# Fitting a nanobody to an ABM domain

The surface this nanobody covers is mostly helical, with a loop and a short stretch of strand alongside, and it mixes charged side chains with hydrophobic ones. It belongs to the target, an ABM domain-containing protein from a Marinimicrobia bacterium.

Target sequence: MHCRITKINHKPDSIDDLLEYLKSVESDVNSIEGLHSVTMVNISETESIAFSEYENEEQMNNAGKKYREIMGGMAQYFSGPPEMSNGDAVWSWSK

Starting nanobody: QVQLQESGGGLVQAGDSLRLSCAASGRTLDDASMGWFRQAPGKEREFVAGILWSLSTTHYADFVKGRFTISRDNVKNTVYLQMNSLKPEDTAVYYCAAIKLVPTDNPFKLLEYWGQGTQVTVSS

Co-folded model of the target and the binder:
Amino acid sequence: MHCRITKINHKPDSIDDLLEYLKSVESDVNSIEGLHSVTMVNISETESIAFSEYENEEQMNNAGKKYREIMGGMAQYFSGPPEMSNGDAVWSWSK
Amino acid sequence: QVQLQESGGGLVQAGDSLRLSCAASGRTLDDASMGWFRQAPGKEREFVAGILWSLSTTHYADFVKGRFTISRDNVKNTVYLQMNSLKPEDTAVYYCAAIKLVPTDNPFKLLEYWGQGTQVTVSS
Repeated sequence: MHCRITKINHKPDSIDDLLEYLKSVESDVNSIEGLHSVTMVNISETESIAFSEYENEEQMNNAGKKYREIMGGMAQYFSGPPEMSNGDAVWSWSK
Repeated sequence: QVQLQESGGGLVQAGDSLRLSCAASGRTLDDASMGWFRQAPGKEREFVAGILWSLSTTHYADFVKGRFTISRDNVKNTVYLQMNSLKPEDTAVYYCAAIKLVPTDNPFKLLEYWGQGTQVTVSS
């Protein structure tokens, strides 16, 4: 698995609007080849972190256009550009 | 560089329909998010409707859902806002916008393009 981590800097009181937008694009997210999961964690009034898992790095790179287009649709709620990092999942556990 | 040109505004009566157009020229829109915003006198600019250019997914502000429809024409590089059942409260300057995220250094570069606006006036 290869993971993308996105820090979203957003306006105060925007999380409900962000969540409503994400609901509207769920079919687009589902259409991303190689995407296994996405979790978004709201960590403050102005910060959220999205964590996504891909089959491999190639599939993550191939998703780049869809990812950017979807992110662009919520940019009205941003207080700054998103920050991205990626890496291999080296340890995973779930119940 | 993307240039956006709005048209189709005007004076209409309550209950009438209008179709706004936003013609884009310059760079391709294939990964752009497009939208319509409006600003009434003394109010902040507010989101009306959005469309993902390549993915075609649309989304709307709660206050216009069911009355307005956003669409696009890939051949003409144009976004439309079909406004039906217009109310005096819809009176505003309507702006077209395009947003692209550019894959550069981290963080991403946001490119925002705005049209000049078109006036919509709805009389009772």

All structures and outcomes here are computed predictions, plausible but untested by experiment. Residues are numbered sequentially along each chain, not by an antibody scheme. Every replacement is in the binder, whose three variable loops are CDR1, CDR2 and CDR3. Each mutant is made from the best design so far and compared with it.

## The loops facing the helices

What does D30E, in CDR1, do to binding? The modelled interaction stays about as strong, and the starting design is kept. Asp30 forms a salt bridge with target Lys65, and so does Glu30, although binder Asp31 now lies near the like charge of target Glu69. The bridge seems to tolerate either length of acidic side chain.

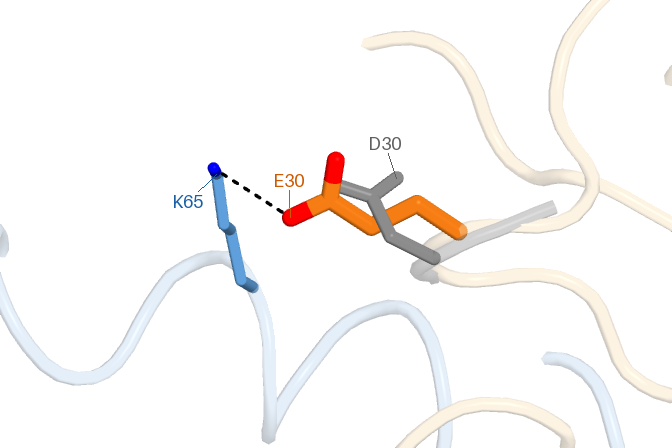
D30E beside target Lys65, with the old side chain in gray, the new one in orange and the target in blue. In every panel, a dashed line is a polar contact in that particular model; some don't hold up in repeat predictions, and the text doesn't count them.

How does T57L, in CDR2, fare? It is a far poorer predicted binder and is dropped. Thr57 rests against target Val25 and hydrogen-bonds to target Asp28, a mixed setting that suits a side chain with both a methyl and a hydroxyl. Leucine is larger and lacks the hydroxyl, which may explain the loss, but the mutant cannot be placed reliably on the target, so its contacts are unknown.

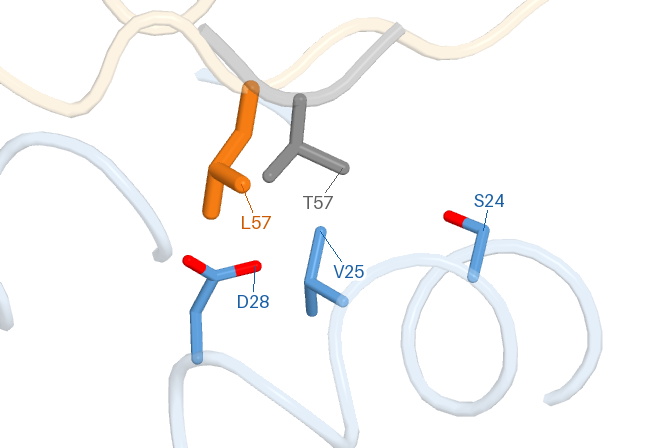
T57L with target Ser24, Val25 and Asp28.

What follows from I99L, in CDR3? Predicted affinity is essentially unchanged, so Ile99 stays. Isoleucine lies against target Ala75, and leucine keeps that contact while also reaching Gln76. Moving the branch of the side chain brings no evident benefit.

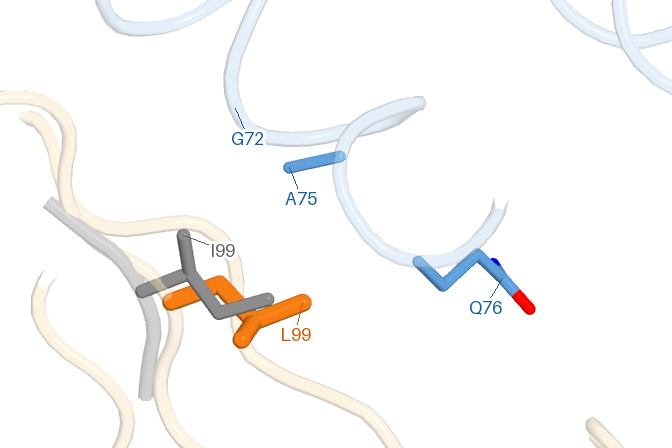
I99L with target Gly72, Ala75 and Gln76.

What is the effect of L55Q, in CDR2? The modelled interaction gets much weaker, and Leu55 is retained. Leucine nestles among target Asp28, Lys66, Glu69 and Ile70, while its backbone hydrogen-bonds to Glu69. Glutamine still meets Asp28 and Lys66 and makes its own hydrogen bond to Glu69, but the backbone bond and the Ile70 contact disappear. Binder Phe108 also loses touch with target Arg68. Despite its charged neighbors, position 55 appears to need a hydrophobic group that reaches Ile70.

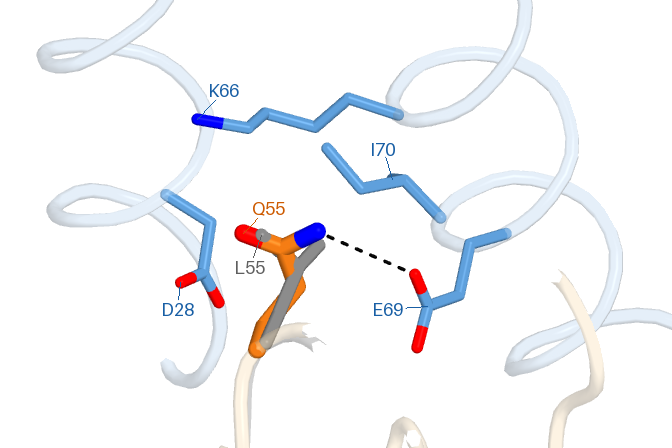
L55Q with target Asp28, Lys66, Glu69 and Ile70.

How does D31P/L52M/S54Y, spanning CDR1 and CDR2, compare? It is expected to reduce affinity sharply and is set aside. Pro31 gives up the salt bridge between Asp31 and target Arg68. Met52 covers target Glu69 and Ile70 as leucine does, and Tyr54 keeps serine's backbone bond to Glu69 while spreading over target Lys65, Lys66 and Glu69. Nearby packing shifts, with binder Ser33 leaving target Gly72 and binder Thr57 moving from target Val25 to Asp28. The lost bridge and the rearrangement are both plausible causes, and this mutant cannot separate them.

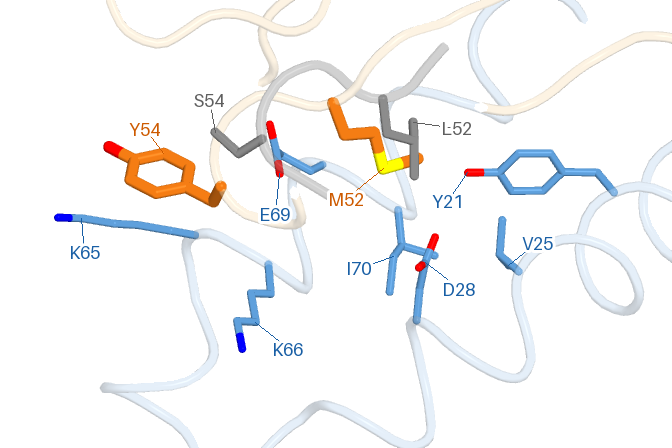
L52M and S54Y with target residues including Lys65, Lys66, Glu69 and Ile70.

What about D31K/S54N/H59Q, in the same loops? This is a much poorer predicted binder, so it is discarded. In the starting design, Asp31 pairs with target Arg68, the Ser54 backbone bonds to target Glu69, and His59 leans on target Tyr21. Lysine could repel Arg68, and glutamine lacks histidine's ring, but with no dependable model of the mutant complex these remain guesses.

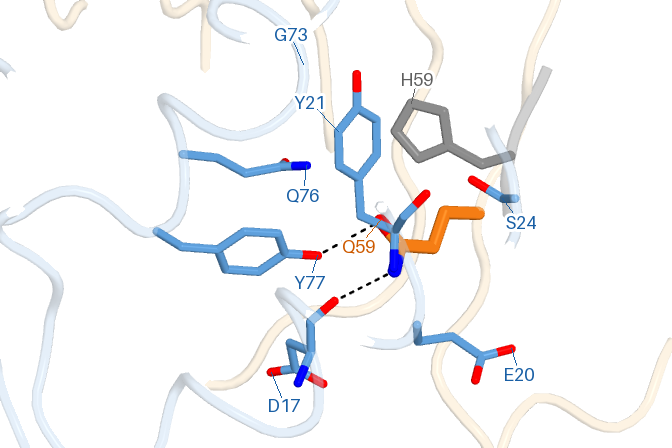
H59Q with target residues including Glu20, Tyr21, Gln76 and Tyr77.

What happens with L55Y, which puts an aromatic ring in CDR2? Predicted affinity falls steeply, and the starting design stands. Tyrosine contacts target Lys66 and Glu69 but loses leucine's packing against Asp28 and Ile70, along with the backbone bond to Glu69. New contacts nearby, including a hydrogen bond from binder Ser54 to Glu69, do not compensate. Shape probably matters here as well as hydrophobicity.

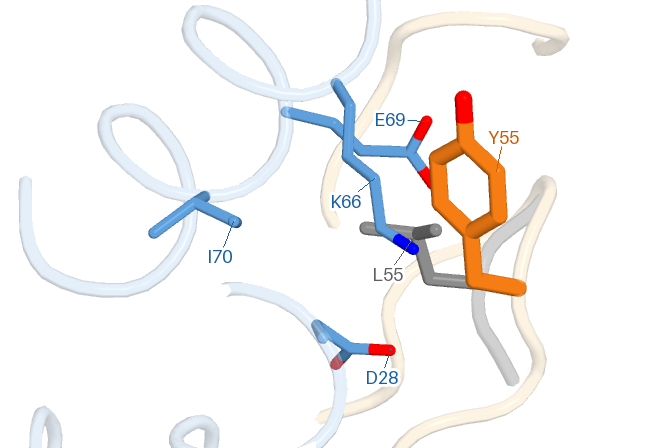
L55Y with target Asp28, Lys66, Glu69 and Ile70.

## The target's loop and strand, and the adjoining helices

How does P107Y, in CDR3, affect the design? The modelled interaction gets stronger, and this mutant becomes the best design so far. Pro107 touches target Pro81 and Glu83, whereas tyrosine touches only Pro81. Farther away, binder Ser33 gains a hydrogen bond to the backbone of target Gly73, and binder Ser56 gains hydrogen bonding to target Asp28. Aromatic rings often sit well against proline, so the benefit may come from that pairing, from the resettling of the other loops, or from both.

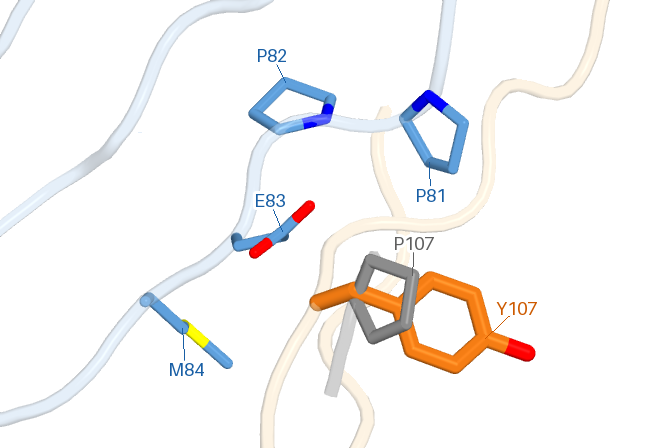
P107Y with target Pro81, Pro82, Glu83 and Met84.

With Tyr107 in place, what does A32D/F108L/L110V do? It is expected to enhance affinity, and all three replacements are carried forward. In CDR1, Asp32 only grazes target Glu69, as alanine does. In CDR3, Leu108 keeps phenylalanine's contacts with target Tyr67, Arg68, Pro82 and Met84, including the backbone hydrogen bond with Pro82, and adds Met71. Val110 meets target Phe78 just as leucine does. Elsewhere, binder Leu101 gains target Gly72, while binder Ser33 and Ser56 give up some of their new hydrogen bonding. Smaller side chains may let CDR3 settle more snugly, though no single replacement can take the credit.

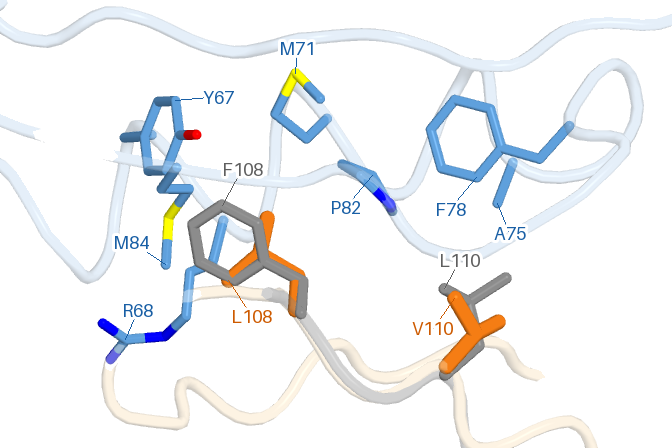
F108L and L110V with target residues including Tyr67, Arg68, Met71, Phe78, Pro82 and Met84.

What comes of S33D/H59Y/Y107P, with one replacement in each CDR? The modelled interaction gets far weaker, and none is kept. The nanobody sits differently on the target. Asp33 pairs with target Arg68, where serine lay against Gly72. Tyr59 trades histidine's contact with target Tyr21 for Ala75, Phe78, Gly80 and Pro81, and the restored Pro107 has no consistent partner in place of tyrosine's Pro81. A new salt bridge evidently guarantees little when the whole interface moves.

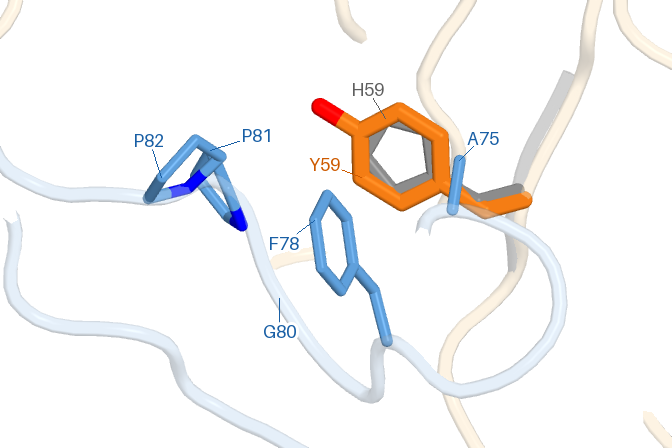
H59Y with target Ala75, Phe78, Gly80, Pro81 and Pro82, the old binder being laid onto the new pose.

And S33R/L55E/Y107T, also spread over the three CDRs? It is a far poorer predicted binder and is left behind. Arg33 extends serine's contact from target Gly72 to Gly73, while Thr107 merely brushes the target from Pro81 to Met84. Glu55 gains a salt bridge with target Lys66, but loses Ile70 and brings its negative charge close to Asp28. That fits the other replacements of Leu55, although the changes at 33 and 107 may contribute.

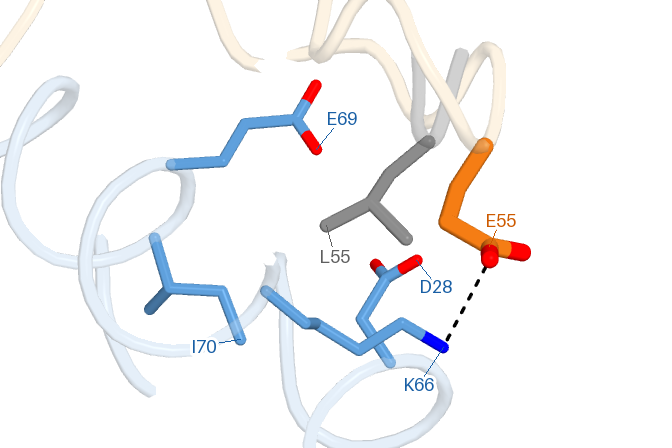
L55E with target Asp28, Lys66, Glu69 and Ile70.

What does N106G, which removes a CDR3 side chain, do? Expected affinity holds level, and Asn106 remains. Both residues form a hydrogen bond from their backbone to the backbone of target Met84. That bond needs no side chain, which presumably explains the tolerance.

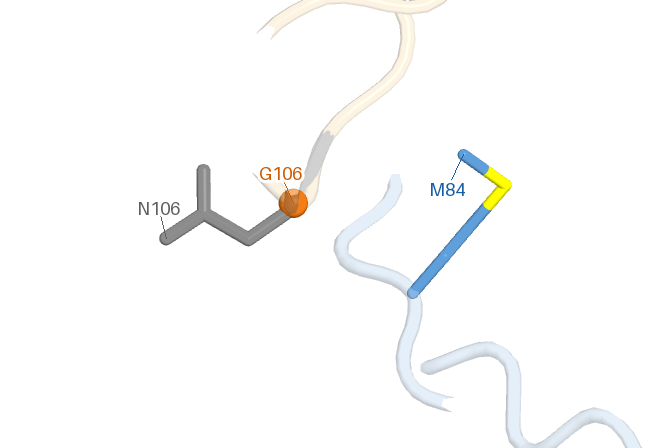
N106G beside target Met84.

## The helical face and its margins

How does the polar replacement I99Q fare in CDR3? The mutant is about as good a predicted binder, so isoleucine is kept. Glutamine lies against target Ala75 just as isoleucine does. Taken with I99L, this suggests that the position is undemanding about side-chain chemistry.

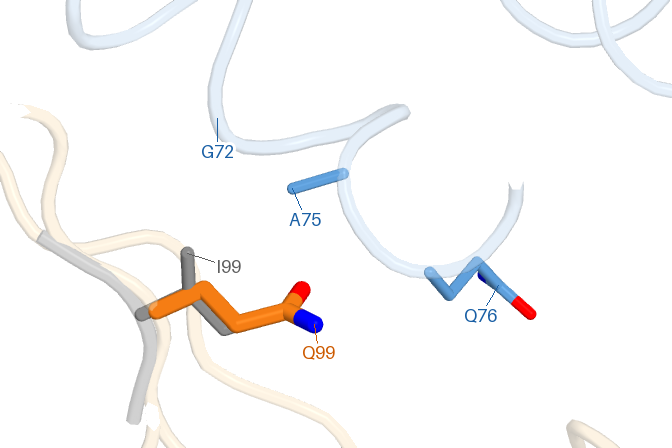
I99Q with target Gly72, Ala75 and Gln76.

What results from L52F, in CDR2? The modelled interaction gets weaker, and Leu52 stays. Phenylalanine retains leucine's contacts with target Glu69 and Ile70 and also reaches Tyr21, Val25 and Asp28. Some contacts form elsewhere too, but binder Leu55 loses target Ile70, binder Thr57 loses target Val25, and binder Leu108 loses target Met71. The larger ring seems to gain its contacts at the expense of other well-placed residues.

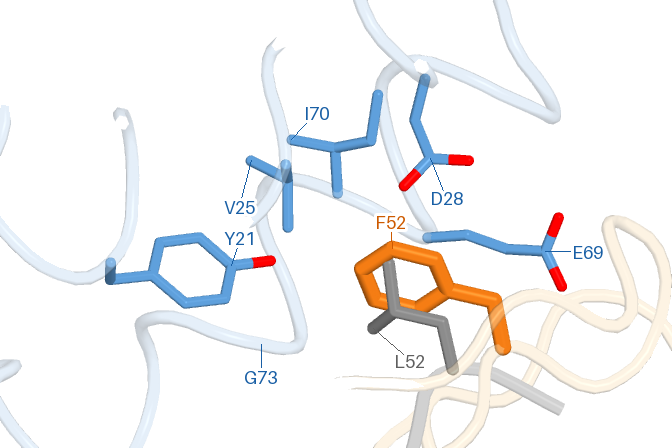
L52F with target Tyr21, Val25, Asp28, Glu69, Ile70 and Gly73.

Where does S33Y/I99V/E112T, in CDR1 and CDR3, leave the design? Predicted affinity is much the same, and the mutant is not adopted. Tyr33 covers target Gly73 as well as Gly72, and Val99 touches target Gly72 instead of Ala75. Neither residue at 112 makes lasting contact. Glycines leave a helix surface open, which may make room for varied side chains.

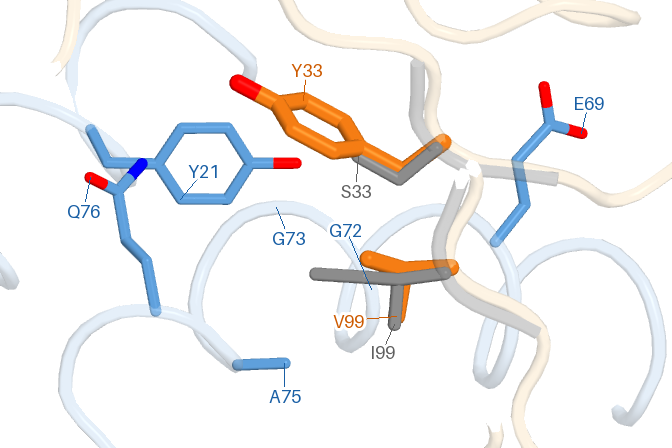
S33Y and I99V with target residues including Gly72, Gly73 and Ala75.

How does M34L/L108F/V110F, again in CDR1 and CDR3, compare? It is expected to reduce affinity and is dropped. Position 34 has no stable contact with the target before or after. Phe108 has the same partners as Leu108, including target Met71, and Phe110 adds target Pro81 to valine's contact with Phe78. The contacts do not explain the loss, though crowding by the two rings or a change within the nanobody at 34 is possible.

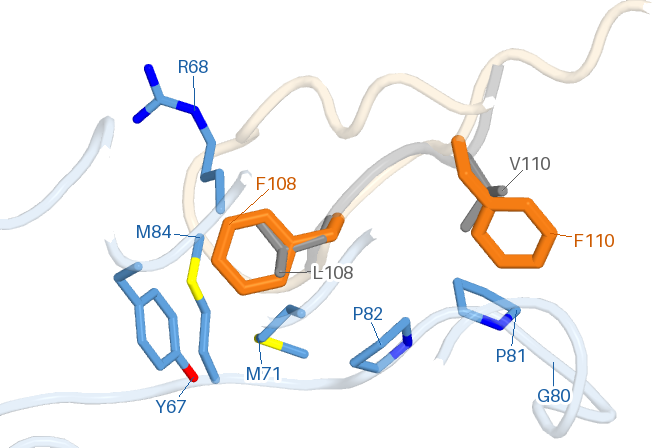
L108F and V110F with target residues including Tyr67, Met71, Pro81, Pro82 and Met84.

What is the effect of S54T/S56G/L101I, in CDR2 and CDR3? The modelled interaction is about as strong as before, so the best design so far stands. Thr54 preserves serine's backbone bond to target Glu69, and neither Ser56 nor Gly56 holds a steady contact here. Ile101 keeps leucine's contacts with target Met71 and Gly72 and picks up Arg68 as binder Leu108 lets go of it, perhaps an even exchange.

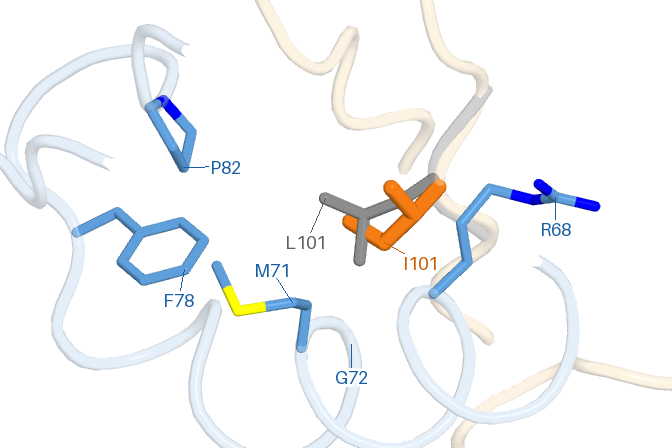
L101I with target Arg68, Met71 and Gly72.

## The interface as a whole

The best design overall carries A32D/P107Y/F108L/L110V. It is a far better predicted binder than the starting nanobody, and its interface is modelled with confidence.

Final nanobody: QVQLQESGGGLVQAGDSLRLSCAASGRTLDDDSMGWFRQAPGKEREFVAGILWSLSTTHYADFVKGRFTISRDNVKNTVYLQMNSLKPEDTAVYYCAAIKLVPTDNYLKVLEYWGQGTQVTVSS

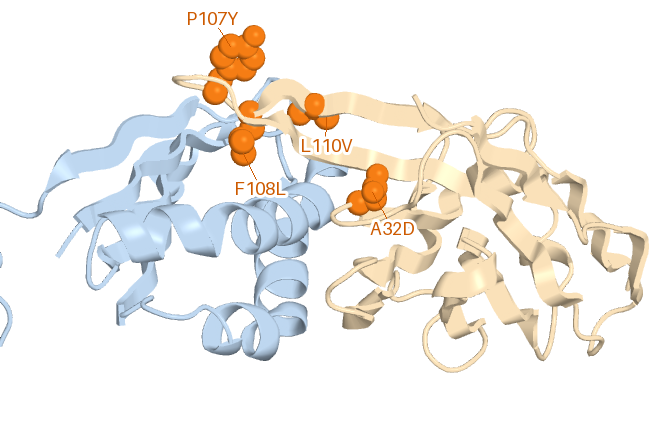
The final complex, with the target in pale blue, the binder in pale orange and the side chains that differ from the start as orange spheres.

Against the target's helices, the predictions favor a closely fitted CDR2. Binder Leu52 and Leu55 cover target Ile70, the backbone of binder residues 53 to 55 bonds to target Glu69, and the small, polar Thr57 of the binder serves both Val25 and Asp28 of the target. Around them, binder His59 meets target Tyr21, and framework residues Phe37 and Phe47 meet target Gln76. Salt bridges join binder Asp30 to target Lys65 and binder Lys65 to target Glu20.

In CDR3, the predictions favor tyrosine at 107 against target Pro81. They also favor aliphatic residues at 108 and 110, tested together with Asp32, against the target patch that includes Tyr67, Met71, Phe78 and Met84. Backbone bonds from binder 106 and 108 tie this loop to the target, while positions 30, 99 and 106 tolerate the replacements tried.

The predictions argue against glutamine, tyrosine and probably glutamate at 55, leucine at 57 and phenylalanine at 52. Less certainly, since they come only in combinations, they disfavor removing Asp31 or His59 and placing rings at both 108 and 110. On this surface, they favor side chains that fit without displacing their neighbors over those that simply touch more of the target.